The target is a putative prophage protein from Nostocales.

Target sequence: MIDCLTVARYFIIKAYQDGIEAEMTNMKVQKLLYYAQSLYLAMYDQQLFPEEIQAWRYGPVCPPAYRFYSEFEAKQLPIPSQESLSEISEDYKQLLEEVWEYFGGYHAYRLSDKLLCS

Starting minibinder sequence: MLSEGAEEYFNNVLAAFLEASEELGDKAVEFIAKLVEKLRKFNRIIEKLIKDEDERYKLMNIALKELKKNIDISDEELAKLAFKLYEEMKRQ

Modelled complex:
Amino acid sequence: MIDCLTVARYFIIKAYQDGIEAEMTNMKVQKLLYYAQSLYLAMYDQQLFPEEIQAWRYGPVCPPAYRFYSEFEAKQLPIPSQESLSEISEDYKQLLEEVWEYFGGYHAYRLSDKLLCS
Amino acid sequence: MLSEGAEEYFNNVLAAFLEASEELGDKAVEFIAKLVEKLRKFNRIIEKLIKDEDERYKLMNIALKELKKNIDISDEELAKLAFKLYEEMKRQ
Repeated sequence: MIDCLTVARYFIIKAYQDGIEAEMTNMKVQKLLYYAQSLYLAMYDQQLFPEEIQAWRYGPVCPPAYRFYSEFEAKQLPIPSQESLSEISEDYKQLLEEVWEYFGGYHAYRLSDKLLCS
Repeated sequence: MLSEGAEEYFNNVLAAFLEASEELGDKAVEFIAKLVEKLRKFNRIIEKLIKDEDERYKLMNIALKELKKNIDISDEELAKLAFKLYEEMKRQ
């Protein structure tokens, strides 16, 4: 089990590594946290992170992560320390990598469209 | 590393989440919550019946396909599905 901020930092670092950090907002992080927790529950019937996800009017939110990033409002989030990644076991990294692949940036069809337009 | 069965199930769950998010918009969150709830209930049943993890993930994949067709399946019908699939697997 890892904390929700560690998971959030993983996704933010991945966005910077992939050059799409402009898309990484508090709202995007909440969506990614929801997908990661939901996937882990579907796979293992266990929580990935202990922090609860709550149903808010605009969607599911992990309140500790939401409040931690609230000072940035709807803006691009700053890059966290990359040392955060060394604390994540390989089993968790495999899951988080796939969540990032599917939901982090361009879907296969979006990447295909972008390549066609360039 | 995930086994072949676990990896297939993992990818199919992710695909179901993506399909829901693209097709259902604001309702995707409710669908995903229901899907995960039903998958967890199914898993709890087959976990008591089947010790082999890969065999469990094969049944989980079948359950996922059925749930995509009928997300509002009752708990009774979901349990019947689990026992039916278990009995079919035993006959091999």

All structures and binding outcomes described here are computational predictions rather than measurements.

## Trial 1: L39Y

What L39Y does is sharply reduce predicted binding relative to the starting design, the initial reference. Binder L39, in helix 2, only grazes target A42, and tyrosine makes no steady target contact. Binder E22 gains a hydrogen bond to target H107. These contacts do not explain the loss, and the mutation is dropped.

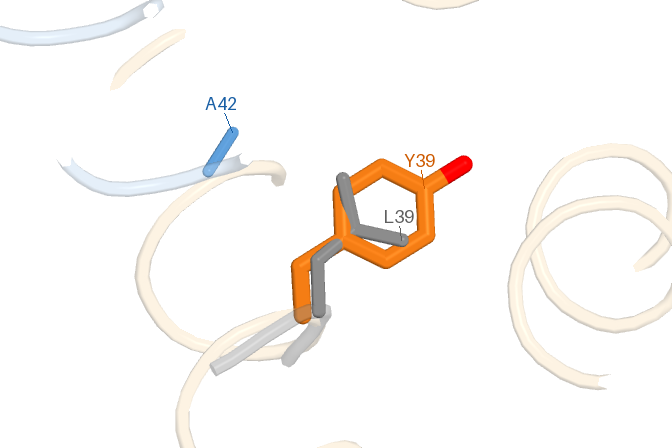
L39Y beside target A42, with the old side chain gray, the new one orange and target residues blue. Throughout, dashed lines are the polar contacts of just the one model drawn; the text goes by what most predictions agree on, which may be fewer bonds.

## Trial 2: L18F+I32L+A33M

L18F+I32L+A33M produces essentially unaltered predicted binding. In helix 1, binder F18 keeps the leucine's contacts with target Y102 and F103 and adds A108. In helix 2, L32 loosens the packing against target Y34 and Y35, M33 remains marginal, and binder V29 loses its backbone hydrogen bond to target Y34. Gains and losses may cancel. The reference is unchanged.

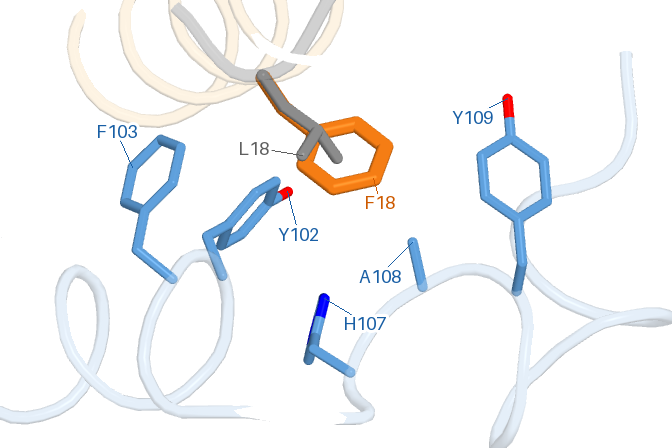
L18F with target Y102, F103 and A108.

## Trial 3: L14S

L14S is predicted to leave the binder about as able to bind the target. Binder L14, in helix 1, rests against target L39, E98 and Y102, whereas serine meets Y102 and F103. Binder F17 gains contact with target Y35, while binder E7 approaches the like-charged target E98. A small side chain appears tolerated here, but the mutation is not kept.

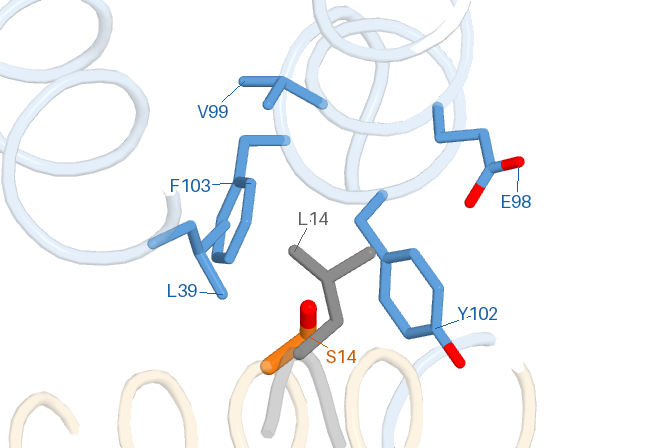
L14S with target L39, E98, Y102 and F103.

## Trial 4: L14F+A15R+L39F

The L14F+A15R+L39F variant is predicted to associate far less readily than the reference. Binder F14 trades target E98 for V99 and F103, R15 finds no steady partner, and F39 only brushes target A42. An aromatic ring might seem suited to the hydrophobic patch around position 14, but its effect cannot be separated from the other two. None is retained.

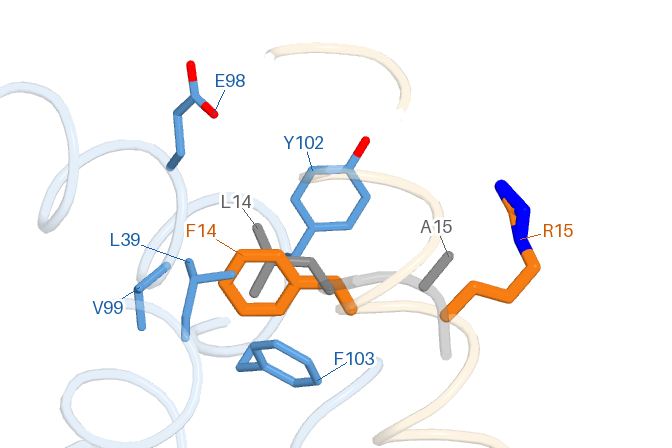
L14F+A15R with target L39, E98, V99, Y102 and F103.

## Trial 5: Y9F+L14W+L18Q

For Y9F+L14W+L18Q, the predicted change in binding is a large decrease. Without its hydroxyl, binder position 9 in helix 1 loses the hydrogen bond to the target A42 backbone and contacts only M43. Binder W14 reaches target Y35 and F103, while polar Q18 gives up most of the leucine's contact with target Y102 and F103. Binder F17 and V29 also lose packing with target F103 and Y34, respectively. Any of these changes could contribute, and the reference stands.

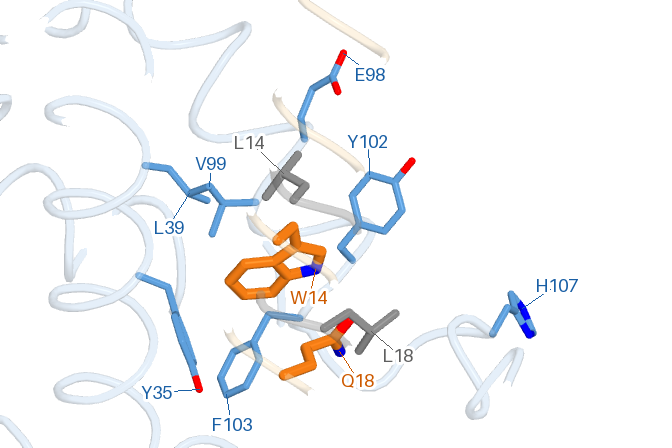
L14W+L18Q with target Y35, L39, Y102 and F103.

## Trial 6: I32Y

What I32Y does is greatly weaken modelled binding. Tyrosine still lies against target Y34 and Y35, but binder V29 loses its backbone hydrogen bond to Y34, and binder F17 exchanges target F103 for Y35. The hydrogen bond also disappears in trial 2 at no net cost, so a likelier explanation is that the larger ring disturbs the surrounding fit. I32 stays.

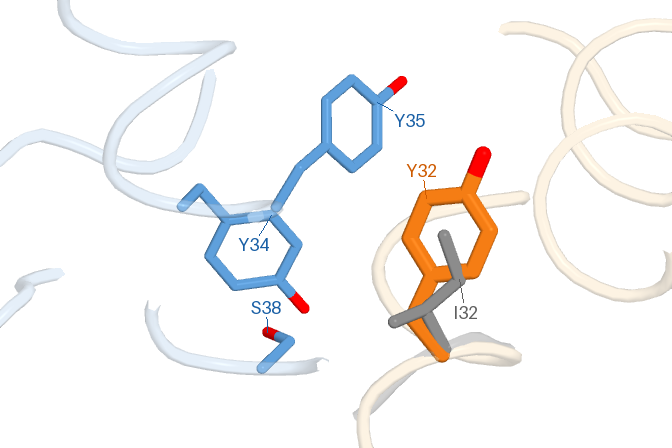
I32Y with target Y34, Y35 and S38.

## Trial 7: F17Y

F17Y produces much weaker predicted binding. In the reference, binder F17 in helix 1 nestles among target S38, L39 and F103. The variant cannot be placed reliably on the target, so its contacts are unknown. The only addition is a hydroxyl, which may be costly to bury in this largely nonpolar site. F17 is retained.

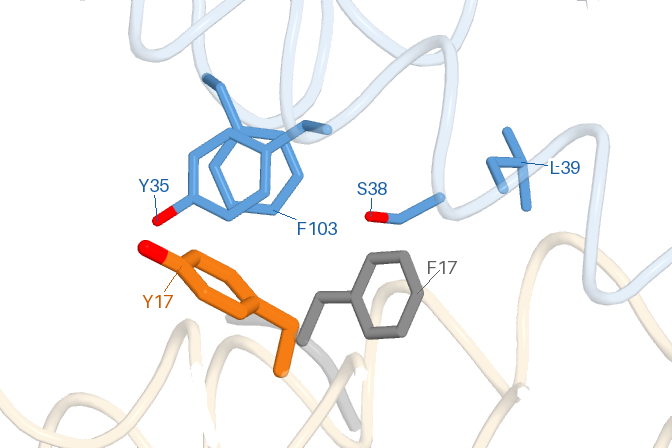
F17Y, laid onto the reference pose, with target Y35, S38, L39 and F103.

## Trial 8: L2Y+V36Y+N43E

L2Y+V36Y+N43E is expected to leave the binder far less able to bind. Binder V36, in helix 2, fits against target S38, L41 and A42. Binder L2, in the N-terminal loop, skims target Y44 and Q94, and N43, in helix 2, skims target D45. No dependable complex emerges for the variant, so crowding by Y36 and repulsion between E43 and target D45 are only possibilities. The set is discarded.

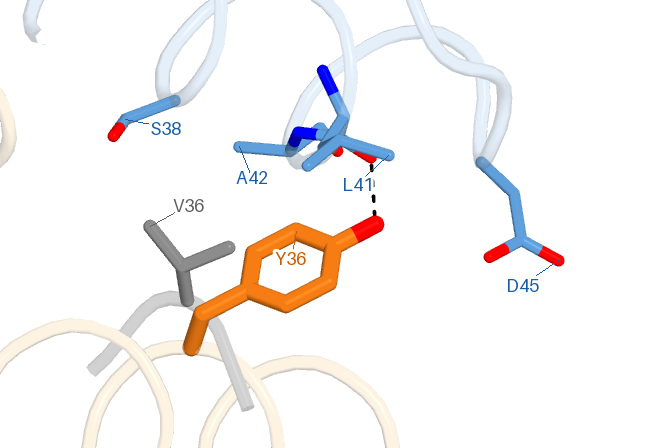
V36Y with target S38, L41, A42 and D45.

## Trial 9: N11K

The N11K variant is predicted to associate more readily than the reference. Binder N11, in helix 1, lightly touches target Y102, and lysine adds a glancing contact with E98. A positive charge near this acidic residue plausibly helps, although no salt bridge is seen. The variant becomes the reference.

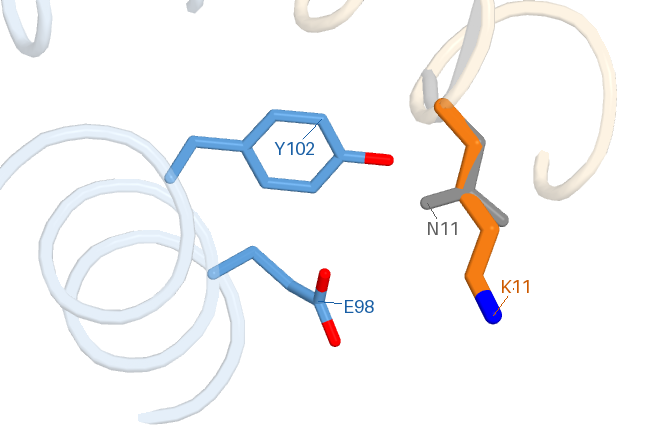
N11K with target E98 and Y102.

## Trial 10: K11D+S21L+N43D

For K11D+S21L+N43D, the computed change in binding is a large decrease. The variant's bound position is uncertain. Judging from the reference, binder D11 and D43 would put negative charges near target E98 and D45, and L21 would remove a hydrogen bond from helix 1 to target Y35. Each could be unfavorable, but none is tested alone. The N11K design remains the reference.

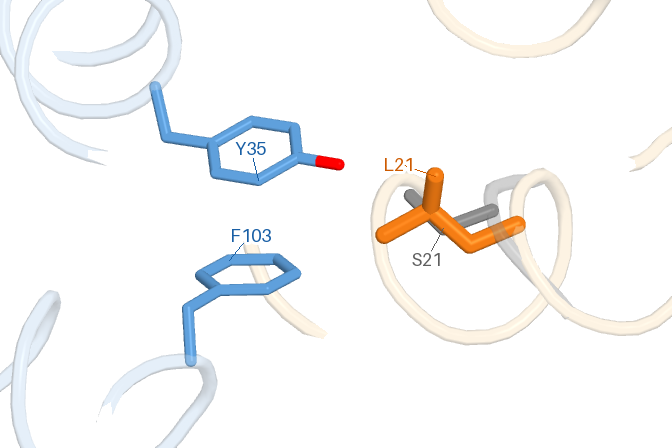
S21L, laid onto the reference pose, with target Y35 and F103.

## Trial 11: E7K+F10M+R40Q

What E7K+F10M+R40Q does is boost predicted binding. In helix 1, binder K7 brushes target Q94 where glutamate has no steady contact, and M10 occupies the phenylalanine's site among target L39, M43, L95 and E98. In helix 2, Q40 replaces a salt bridge to target D45 with a hydrogen bond.

The backbones of binder M1 and L2 gain hydrogen bonds to target D91 and Q94, and binder K11 settles against target E98. Binder A33 and Y57 lose hydrogen bonds to target Y34 and M43, respectively, and the Y57 packing loosens. Reversing the charge at position 7 may suit the acidic surface nearby, but no single mutation can be credited. All three enter the reference.

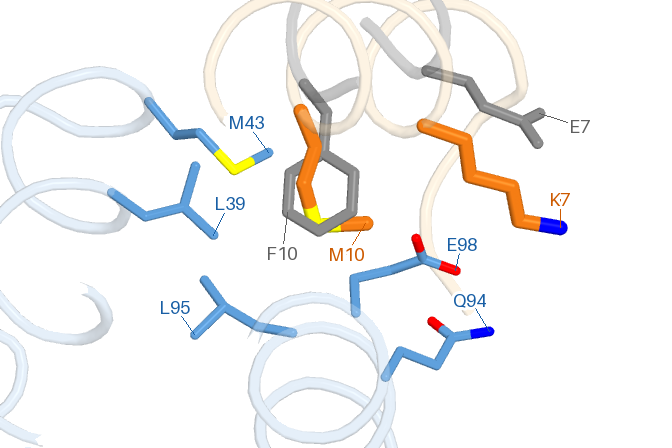
E7K+F10M with target L39, M43, Q94, L95 and E98.

## Trial 12: E22D

E22D produces little change in computed binding. Neither acidic side chain at this helix 1 position contacts the target steadily, which probably explains why the length makes little difference. The mutation is not carried forward.

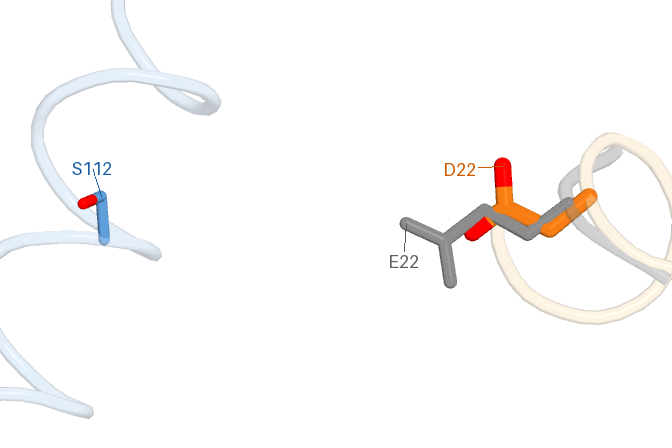
E22D with target S112.

## Trial 13: L2M+G5S+Y57F

L2M+G5S+Y57F is predicted to leave the binder roughly as able to bind. Binder M2 adds contact with target M43 but loses the backbone hydrogen bond to Q94, and position 5 in helix 1 still has no steady partner. In helix 3, F57 sits more closely against target M43 and Y44. Binder L18 and V29 lose packing with target Y102 and Y34, respectively, perhaps offsetting the gains. The reference stands.

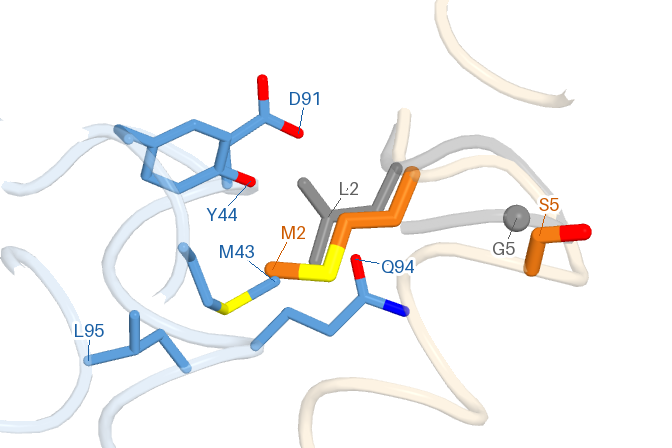
L2M+G5S with target M43, Y44 and Q94.

## Trial 14: L14H+F17Y+V29A

The L14H+F17Y+V29A variant is expected to associate far less readily than the reference. It yields no trustworthy bound arrangement. Binder H14 and Y17 would bring polar groups to target L39 and F103, while A29, in helix 2, would offer less surface than valine to target Y34 and P60. Given trial 7, F17Y may suffice to explain the loss. All three are dropped.

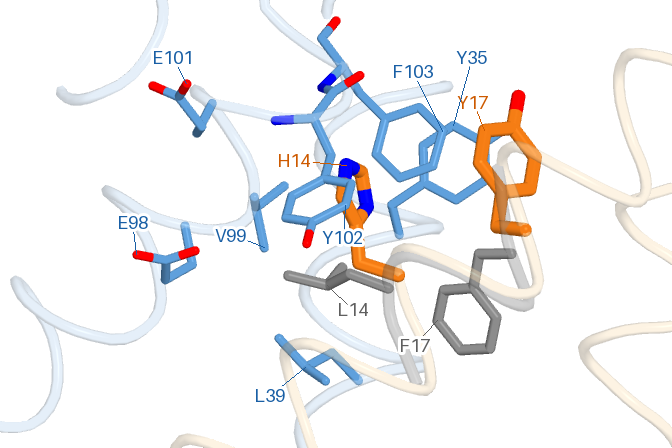
L14H+F17Y, laid onto the reference pose, with target Y35, L39, V99, Y102 and F103.

## Trial 15: Y57F

For Y57F alone, the predicted change in binding is negligible. As in trial 13, phenylalanine turns light contact with target M43 and Y44 into closer packing, so added contact here appears to bring little benefit. The reference keeps Y57.

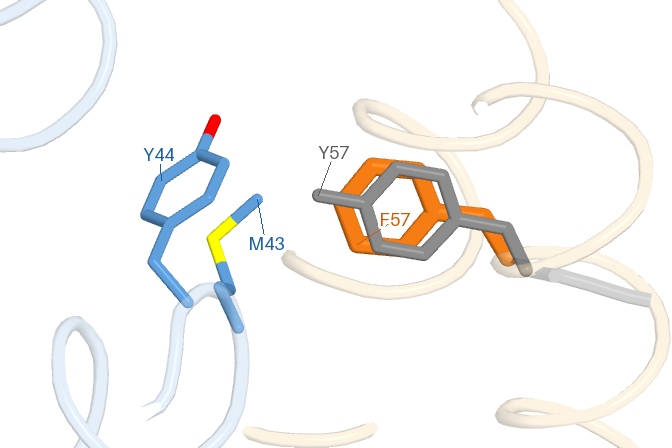
Y57F with target M43 and Y44.

## Trial 16: L2M+S21E+N43H

What L2M+S21E+N43H does is leave modelled binding about where it is. Binder M2 adds target M43 while keeping the hydrogen bond to Q94, and H43 remains peripheral. Binder S21 only skims target Y35 and F103 in this reference, whereas E21 forms a salt bridge with target K31 and a hydrogen bond to Y35. Binder Y57 regains its hydrogen bond to the target M43 backbone. Binder L18 and V29 lose the same packing as in trial 13, which may balance these additions. The set is not adopted.

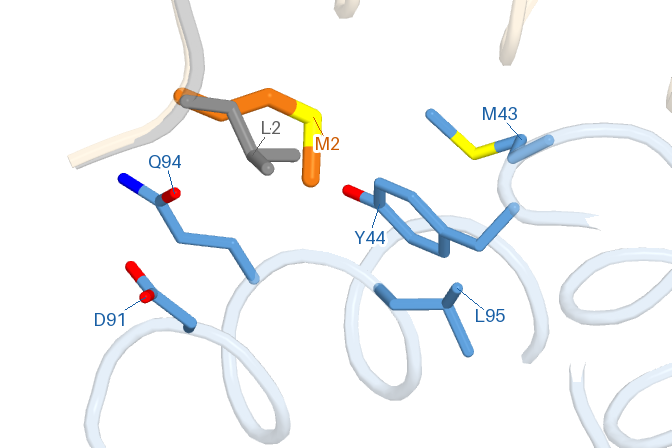
L2M with target M43, Y44 and Q94.

## Final design

The best design is that of trial 11, carrying E7K+F10M+N11K+R40Q. It is predicted to bind far better than the starting design, and its interface is modelled with confidence.

Final sequence: MLSEGAKEYMKNVLAAFLEASEELGDKAVEFIAKLVEKLQKFNRIIEKLIKDEDERYKLMNIALKELKKNIDISDEELAKLAFKLYEEMKRQ

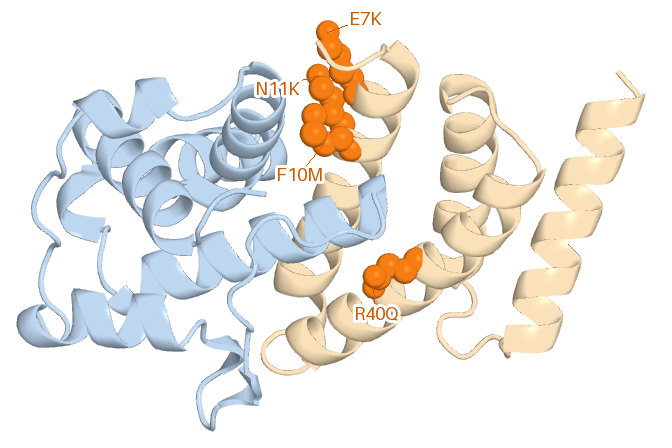
The final complex, with the target pale blue, the binder pale orange and side chains that differ from the start as orange spheres.

## What the target favors

The predictions favor a hydrophobic face on binder helix 1, with M10 (or phenylalanine), V13, L14, F17 and L18 covering target L39, M43, L95, V99, Y102 and F103. On helix 2, they favor the compact aliphatic V29, I32 and V36 against target Y34, S38, L41, A42 and P60.

Around this core, the favored design uses binder Y9 to hydrogen-bond to the target A42 backbone, Q40 and R44 to engage target D45, and the N-terminal backbone to meet target D91 and Q94. Lysine at binder position 11, near target E98, is the one individually supported gain.

The predictions argue against tyrosine at binder positions 17, 32 and 39. Less certainly, because these appear only in combinations, they disfavor aromatic residues at 14 and 36 and acidic residues at 11 and 43. Serine at 14, aspartate at 22 and phenylalanine at 57 are tolerated without a predicted gain.